# Substitutions in a nanobody against a Chitinophaga DUF3575 protein

The target was a DUF3575 domain-containing protein from Chitinophaga.

Target sequence: MRNIFFTCLILLATSVHGQDHPATSPLSHLTIKPAIGILPWSLPVKALTSVVLEYPLKGNWVVGSHTMLASAVARNTYNIETNYSLQFSQKFGVGYSMTGPRKFIRLTLLAMGGVRRIAFKETLDYPGLEKITTKTSTTMPDVGLLVDWSLGRKRYTFNARTYLPFYPFEGYPVSTFQNISIEMGMGMRLKR

Starting nanobody, numbered sequentially along the chain: QVQLQESGGGLVQPGGSLRLSCAASGFKGSIIYSSWVRQAPGEGREWVSTISQNYGSIYYADSVEGRFTIARDNVKNTLYLLMDSLKSDDTAVYYCARVAEVSPKDGKIYWGQGTQVTVSS

Backbone model:
């Protein structure tokens, strides 16, 4: 497993970068975009940290990853007391970058797919009943569109992004809204 | 107005099965979770089962796990409780409860009138 995973990463990097690119290492084209943000419509509302890794392909095409950790910031939603509510998501995708006329603004759209791990502990508080505490831990597919705005011309940028999920399974419309993110942070291209 | 109508209760022998239904109408907001709660004669209310909107998570009280199944039909806006392997201890009035969200921190609990389940040996 270790050798297959490492080999796949090397083959992908060499195939994407190719000989047509400069003599610098493949890592010199990688952009790292750490961010903080929120899931404003989740139950409860969550704060998040995330990292996007972005790697250019030929033309304006890009590949990227989005890694996210989120935790509840509000502890009480009506009749549900949240002891903890955590999410982890790892996604990979292909997308397209569009650069403004002065190369100051760049819009990147990434079609993302991956997994989301959800773990929460809730206390149900019905009037006249003993409080009922329940735990859930589950993994689900995480599919959607990442919209990323980069501001800046140089190696360093300011980034604002949103993740727009699309979930074709039970509970879909509510779960989709709950996992919309609003994120902002910095970006850095790894280059000497 | 908001209405919850339970049905499907009745008299059954131990080991028998029943299917309870709770039809809902008049809701304006999103339903956050739906529950069954029961009350035996002379006793307090006991939580039975919950299905949450949060990824359809399902929870059961220990006393009914493995015997009862909660389900929902979003088209008919109906909540179900399938009760198998009924025991005399399951004799109670069964109430449907639903919580609807009107804002991120404001919701309301709605209760049905209850349906009687009697398991007599």
């Amino acid at each position: 497993m270790r050798n297959i995973f490492f080999t796949c990463l090397i083959l992908l990097a060499t195939s994407v970068h190719g000989q047509d690119h400069p003599a610098t290492s493949p890592l010199s084209h990688l952009t790292i975009k750490p961010a903080i943000g929120i899931l404003p419509w989740s139950l409860p509302v969550k704060a998040l940290t995330s990292v996007v890794l972005e790697y250019p392909l030929k033309g304006n095409w890009v590949v990227g990853s989005h890694t996210m950790l989120a935790s509840a910031v509000a502890r009480n939603t009506y009749n549900i007391e949240t002891n903890y509510s955590l999410q982890f998501s790892q996604k990979f995708g292909v997308g397209y970058s569009m650069t403004g006329p002065r190369k100051f603004i760049r819009l990147t759209l990434l079609a993302m797919g991956g997994v989301r791990r959800i773990a929460f502990k809730e206390t149900l508080d019905y009037p006249g009943l003993e409080k009922i505490t329940t735990k859930t831990s589950t993994t689900m597919p995480d599919v959607g569109l990442l919209v990323d705005w980069s501001l800046g011309r140089k190696r360093y940028t300011f980034n604002a992004r949103t993740y727009l999920p699309f979930y074709p399974f039970e509970g879909y419309p509510v779960s989709t809204f709950q996992n919309i993110s609003i994120e902002m942070g910095m970006g850095m291209r790894l280059k000497r | 107005q908001v209405q919850l109508q339970e049905s499907g209760g009745g008299l059954v022998q131990p080991g028998g099965s029943l299917r309870l239904s709770c039809a809902a109408s008049g809701f304006k907001g999103s339903i956050i979770y739906s529950s069954w709660v029961r009350q035996a004669p002379g006793e307090g209310r006991e939580w039975v089962s919950t299905i949450s909107q949060n990824y359809g998570s399902i929870y059961y009280a220990d006393s009914v796990e493995g015997r009862f199944t909660i389900a929902r039909d979003n088209v008919k806006n109906t909540l179900y409780l399938l009760m198998d392997s009924l025991k005399s201890d399951d004799t109670a009035v069964y109430y449907c409860a639903r919580v609807a969200e009107v804002s991120p921190k404001d919701g309301k609990i709605y209760w049905g009138q209850g349906t009687q389940v009697t398991v007599s040996s």

All structures and binding effects described here were computed rather than measured.

## p.Tyr55Trp and p.Pro104Tyr

The variant with p.Tyr55Trp in CDR2 and p.Pro104Tyr in CDR3 was predicted to bind about as tightly as the starting design, which remained the running best. Neither could be placed reliably on the target.

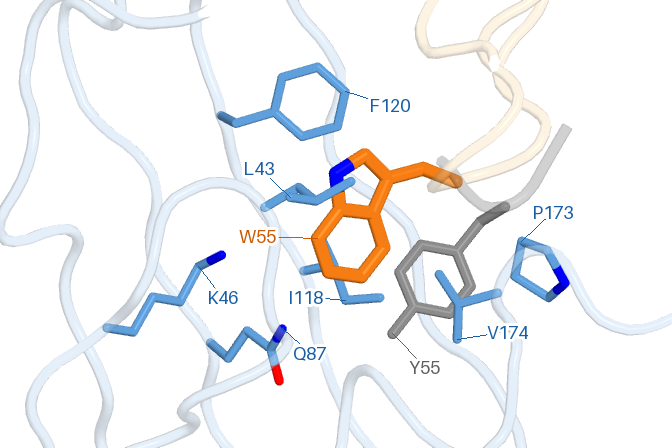
Binder p.Tyr55Trp, with the old side chain gray and the new one orange, near target Ile118, Phe120 and Pro173 in blue. Here and below, any dashes link polar atoms that lie close in one sampled model; the description keeps to bonds found in a majority of the models.

## p.Ser57Trp and p.Asp106Glu

Computationally, the binder carrying p.Ser57Trp in CDR2 and p.Asp106Glu in CDR3 bound comparably to the running best. A large ring and a longer acid left its placement uncertain.

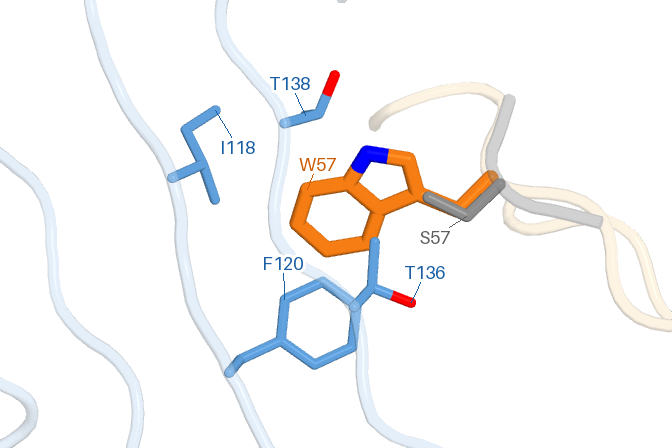
Binder p.Ser57Trp near target Ile118, Phe120, Thr136 and Thr138.

## p.Glu101Phe

For p.Glu101Phe in CDR3, the prediction was essentially unchanged binding. Exchanging a charge for an aromatic ring produced no dependable binding geometry.

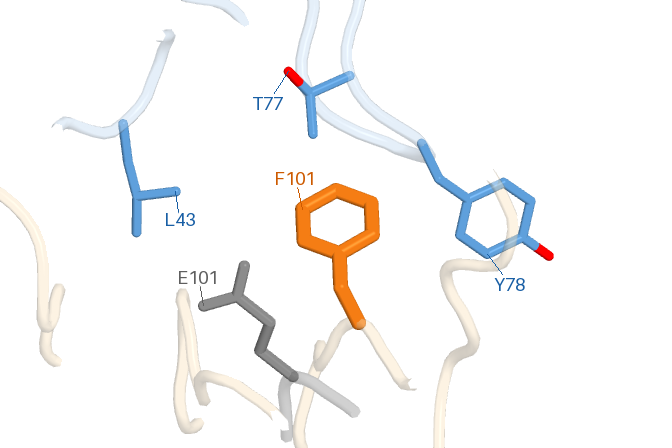
Binder p.Glu101Phe near target Leu43, Thr77 and Tyr78.

## p.Gln53Ser and p.Ile109Val

The computed effect of p.Gln53Ser in CDR2 with p.Ile109Val in CDR3 was inconsequential. With both side chains shortened, the complex remained poorly defined.

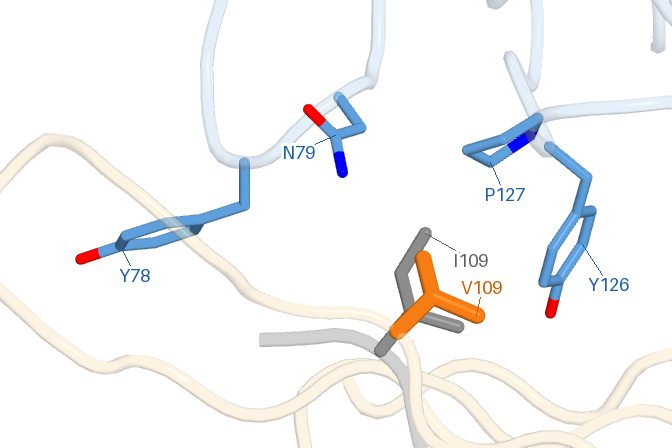
Binder p.Ile109Val near target Asn79 and Tyr126.

## p.Tyr33Trp and p.Tyr55Glu

The variant with p.Tyr33Trp in CDR1 and p.Tyr55Glu in CDR2 was predicted to bind less tightly than the running best. No reliable contacts were available to explain why.

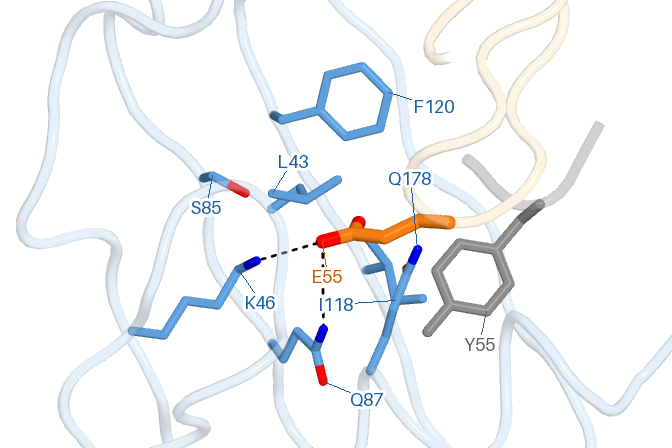
Binder p.Tyr55Glu near target Lys46, Gln87 and Ile118.

## p.Tyr33Met and p.Asn54Gln

In the model, the binder carrying p.Tyr33Met in CDR1 and p.Asn54Gln in CDR2 bound much like the running best. Its orientation was unresolved, and the starting sequence was retained.

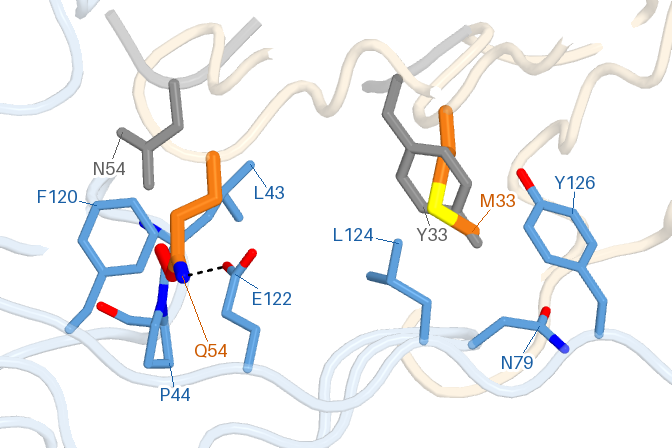
Binder p.Tyr33Met and p.Asn54Gln near target Leu43, Glu122 and Leu124.

## p.Ser57Phe and p.Gly107Thr

For p.Ser57Phe with p.Gly107Thr, the prediction was better binding, and this variant became the running best. The binder now took a well-defined position. In CDR2, Phe57 lay against target Ile118, Phe120, Thr136 and Thr138, a strand surface whose nonpolar groups suit a flat ring. In CDR3, Thr107 touched target Thr77 and hydrogen-bonded to target Asn79.

Neither substitution could be credited alone. The earlier pair containing Trp57 had brought no gain, so an aromatic ring there did not guarantee one.

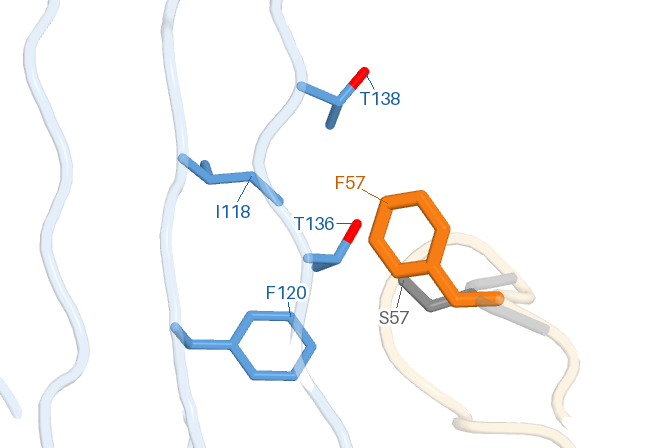
Binder p.Ser57Phe near target Ile118, Phe120, Thr136 and Thr138.

## p.Gly56Ser and p.Val99Ser

The computed effect of p.Gly56Ser with p.Val99Ser was strongly detrimental. In CDR2, Gly56 had only grazed target Tyr172, while Val99 in CDR3 had rested on target Ile80 and Tyr126. The variant had no reliable placement. Lost hydrophobic packing, lost glycine flexibility or both may have been responsible.

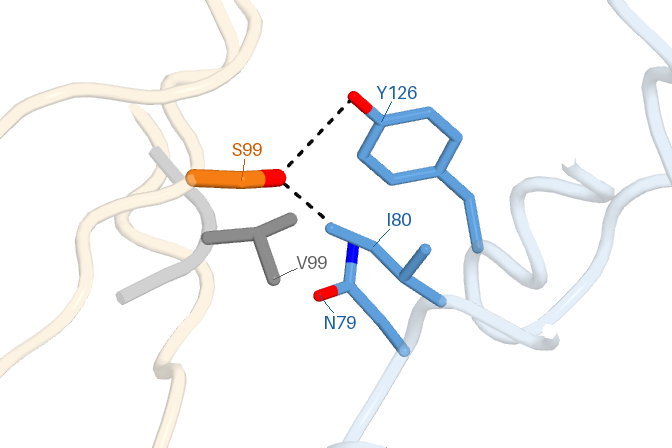
Binder p.Val99Ser near target Asn79, Ile80 and Tyr126.

## p.Tyr55Asn and p.Glu101Met

The variant with p.Tyr55Asn and p.Glu101Met was predicted to bind less tightly than the running best. Binder Tyr55 had contacted target Ile118, Met140 and Ser175 and hydrogen-bonded to Asn179, while binder Glu101 had formed a salt bridge with target Arg75. With both the ring and the charge removed, the geometry became uncertain.

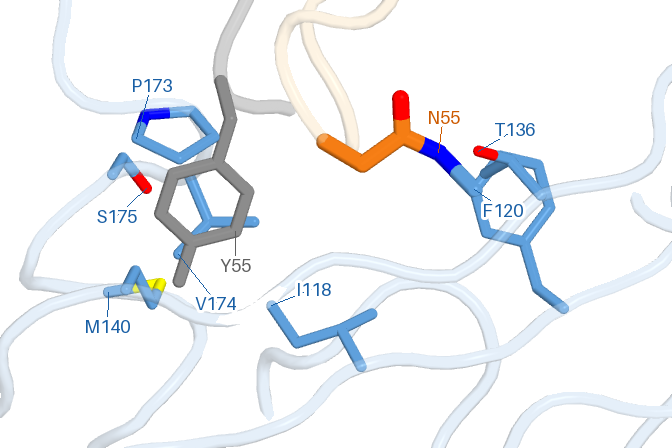
Binder p.Tyr55Asn near target Ile118, Met140 and Ser175.

## p.Ser52Arg

For p.Ser52Arg in CDR2, the prediction was much better binding, and the substitution was carried forward. Serine had made no consistent target contact. Arginine formed a salt bridge with target Glu122, lay against Phe120 and hydrogen-bonded to the backbone of Leu43. Binder Asn54 also gained packing against target Gln178.

Arginine's length and charged tip probably let it reach partners that were too distant for serine.

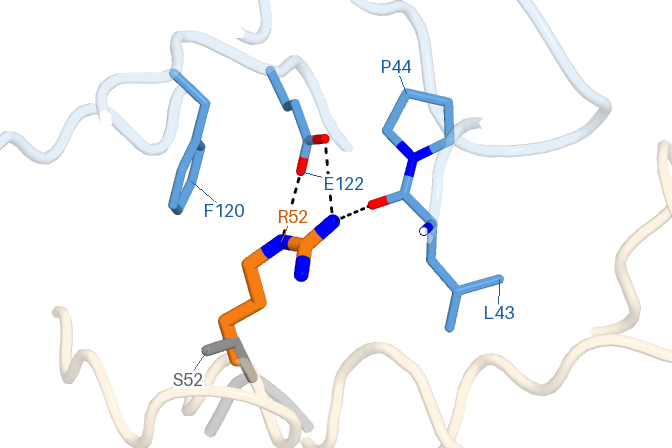
Binder p.Ser52Arg near target Leu43, Phe120 and Glu122.

## p.Tyr55Leu

The modelled effect of p.Tyr55Leu was detrimental. Tyrosine had hydrogen-bonded to target Gln87 and Asn179 and packed against Ile118 and Met140, whereas leucine met only target Pro173. Binder Arg52 also lost its bond to target Leu43, and binder Asn54 its contacts with target Gln178. Hydrophobicity alone apparently could not replace a ring bearing a hydroxyl.

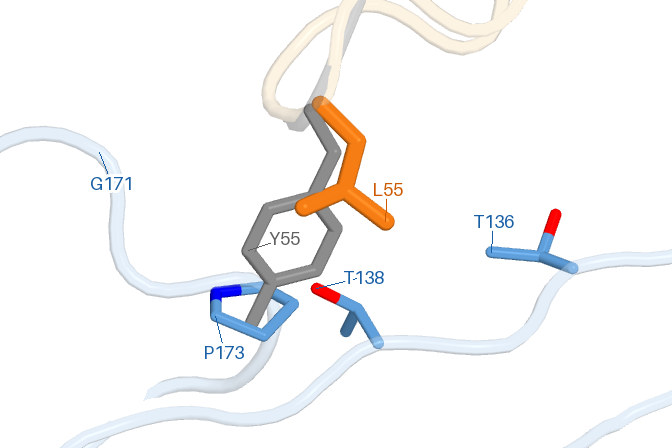
Binder p.Tyr55Leu, with the old binder superimposed on the new pose, near target Thr138, Gly171 and Pro173.

## p.Tyr33Leu and p.Phe57Gln

The variant with p.Tyr33Leu and p.Phe57Gln was predicted to bind far less tightly than the running best. Binder Tyr33 had packed against target Ile80, Leu124 and Thr134 and hydrogen-bonded to Glu122 and Thr134. Binder Phe57 had covered target Phe120, Thr136 and Thr138. Removing both rings left no dependable complex, although their separate contributions remained unknown.

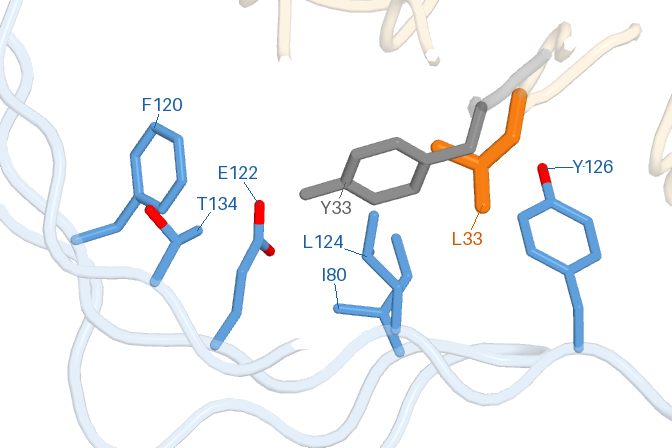
Binder p.Tyr33Leu near target Ile80, Glu122, Leu124 and Thr134.

## p.Asn54Ser and p.Val99Ile

Computationally, the binder carrying p.Asn54Ser and p.Val99Ile bound more favorably than the running best and replaced it. Binder Ser54 kept the hydrogen bond to target Gln178 without asparagine's packing. Binder Ile99 retained target Ile80 and Tyr126 and added Asn79 and Leu124. Binder Tyr55 gained contact with target Phe169 and a backbone-to-backbone hydrogen bond with Glu170.

Isoleucine's extra carbon may have filled spare room, and the smaller serine may have let CDR2 settle, but neither was tested alone.

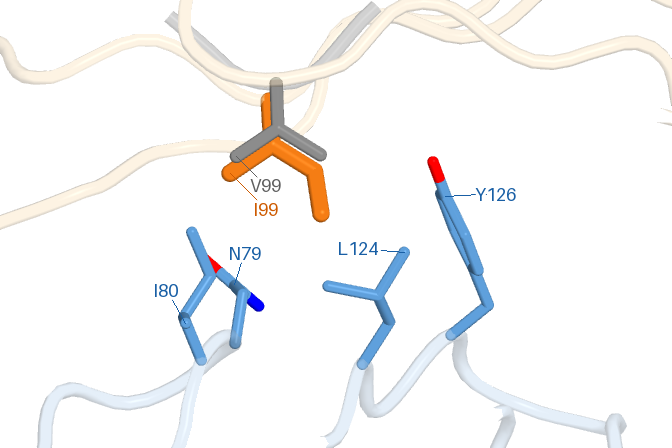
Binder p.Val99Ile near target Asn79, Ile80, Leu124 and Tyr126.

## p.Ser35Phe and p.Gly56Asn

For p.Ser35Phe with p.Gly56Asn, the prediction was much worse binding. Ser35 in CDR1 had touched and hydrogen-bonded to target Tyr126, whereas phenylalanine met target Leu124, Leu129 and Ile132. Binder Gly56 had brushed target Glu170, and asparagine found no steady partner.

The binder shifted, separating its Arg45 from target Leu129 and its Tyr55 from target Phe169 and Glu170. Added bulk at either small position could have displaced it.

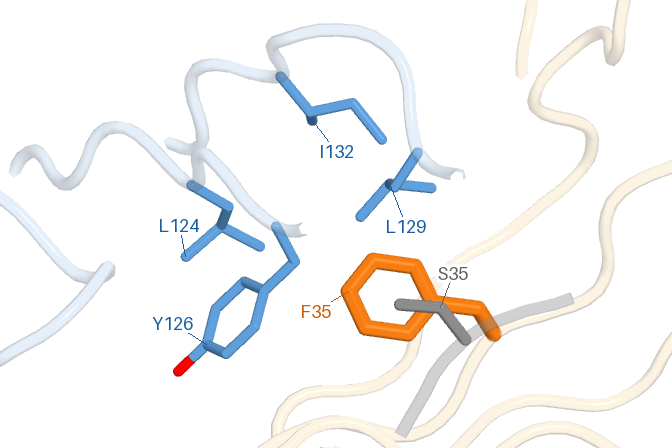
Binder p.Ser35Phe near target Leu124, Tyr126, Leu129 and Ile132.

## p.Thr50Asn

The computed effect of p.Thr50Asn in CDR2 was detrimental. Threonine had only grazed target Leu124, and asparagine grazed both Leu124 and Thr134. The losses lay elsewhere: binder Tyr59 gave up packing against target Thr134 and a hydrogen bond to Thr136, and binder Ala97 parted from target Tyr126. The branched threonine may therefore have helped position other interface residues.

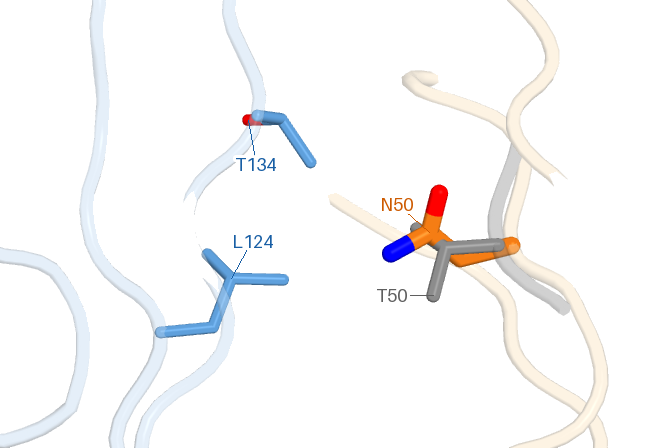
Binder p.Thr50Asn near target Leu124 and Thr134.

## p.Ser35Asp

The p.Ser35Asp variant was predicted to bind less tightly than the running best. Aspartate preserved serine's packing and hydrogen bond with target Tyr126, so local contacts did not explain the result. Farther away, binder Tyr55 lost target Phe169 and Glu170, and binder Arg72 lost its salt bridge to that same glutamate. A charge beside a largely nonpolar patch may have been costly.

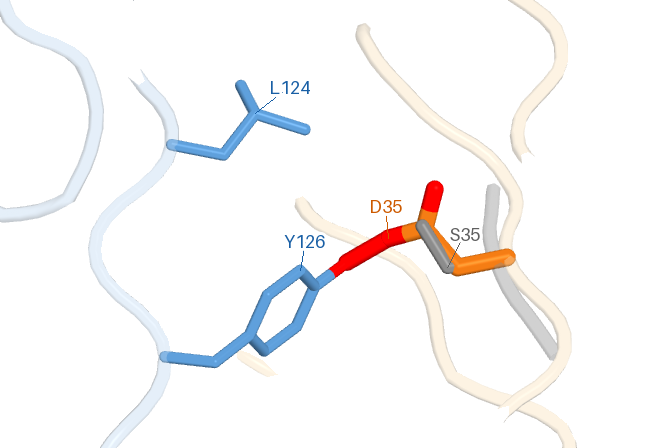
Binder p.Ser35Asp near target Leu124 and Tyr126.

## p.Glu101Gln

In the model, the binder carrying p.Glu101Gln bound comparably to the running best, which was retained. Both side chains only brushed target Leu43. The earlier salt bridge to target Arg75 was already absent, which may explain why the charge was dispensable.

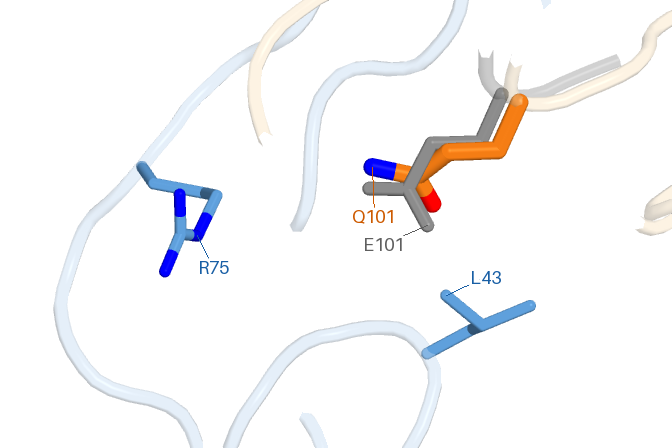
Binder p.Glu101Gln near target Leu43 and Arg75.

## p.Tyr55Thr

For p.Tyr55Thr, the prediction was much worse binding. Tyrosine had contacted target Ile118, Met140, Phe169 and Ser175, with hydrogen bonds to Glu170 and Asn179. Threonine, probably too short to span that site, met target Phe120 and Pro173 instead.

Binder Ile32 and Glu101 gained packing against target Leu43, but binder Ser54, Phe57 and Arg72 lost their contacts with target Gln178, Phe120 and Glu170, respectively.

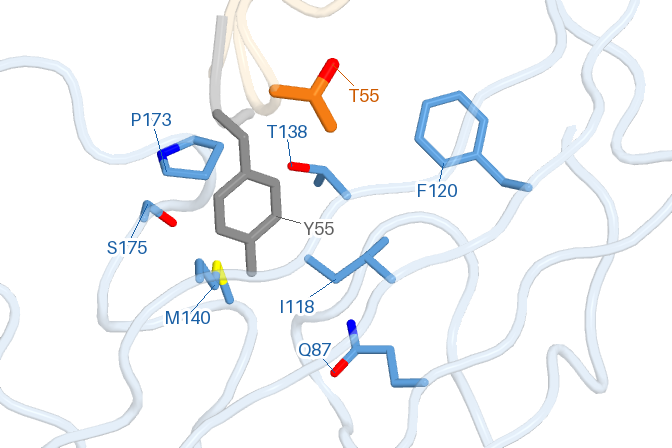
Binder p.Tyr55Thr near target Ile118, Phe120, Met140 and Pro173.

## The final design and the target's preferences

The best design overall carried p.Ser52Arg, p.Asn54Ser, p.Ser57Phe, p.Val99Ile and p.Gly107Thr. It was predicted to bind far better than the start, through a confidently modelled interface.

Final sequence: QVQLQESGGGLVQPGGSLRLSCAASGFKGSIIYSSWVRQAPGEGREWVSTIRQSYGFIYYADSVEGRFTIARDNVKNTLYLLMDSLKSDDTAVYYCARIAEVSPKDTKIYWGQGTQVTVSS

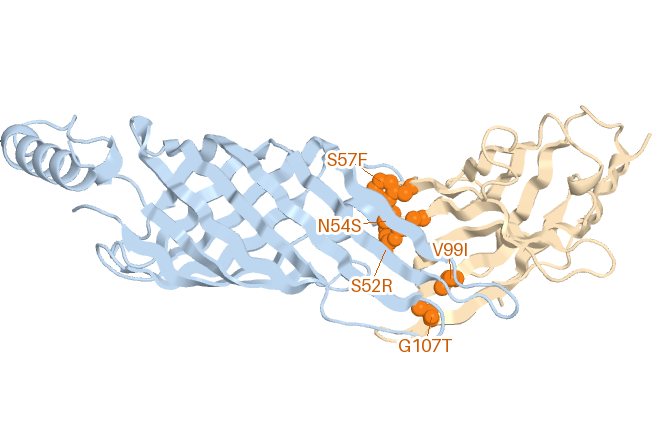
The final complex, with the target pale blue, the binder pale orange and the substituted side chains as orange spheres.

The predictions most directly favored a long, positive arginine at binder position 52, facing target Glu122, and tyrosine at 55, combining packing with hydrogen bonding. Paired substitutions suggested aromatic residues at binder positions 33 and 57 over the target's strands, a branched hydrophobic residue at 99 against target Ile80 and Tyr126, and small hydrogen-bonding residues at binder 54 and 107. Binder framework residues Val37, Arg45, Trp47 and Trp111 extended the packing across target Tyr126, Leu129 and Ile132, but were never varied.

The predictions disfavored smaller side chains at binder position 55, aspartate in place of the small, neutral Ser35, and asparagine at 50. They also disfavored removing the rings at 33 and 57 together, and both pairs that replaced Gly56, one with a polar residue at 99 and the other with a bulky one at 35.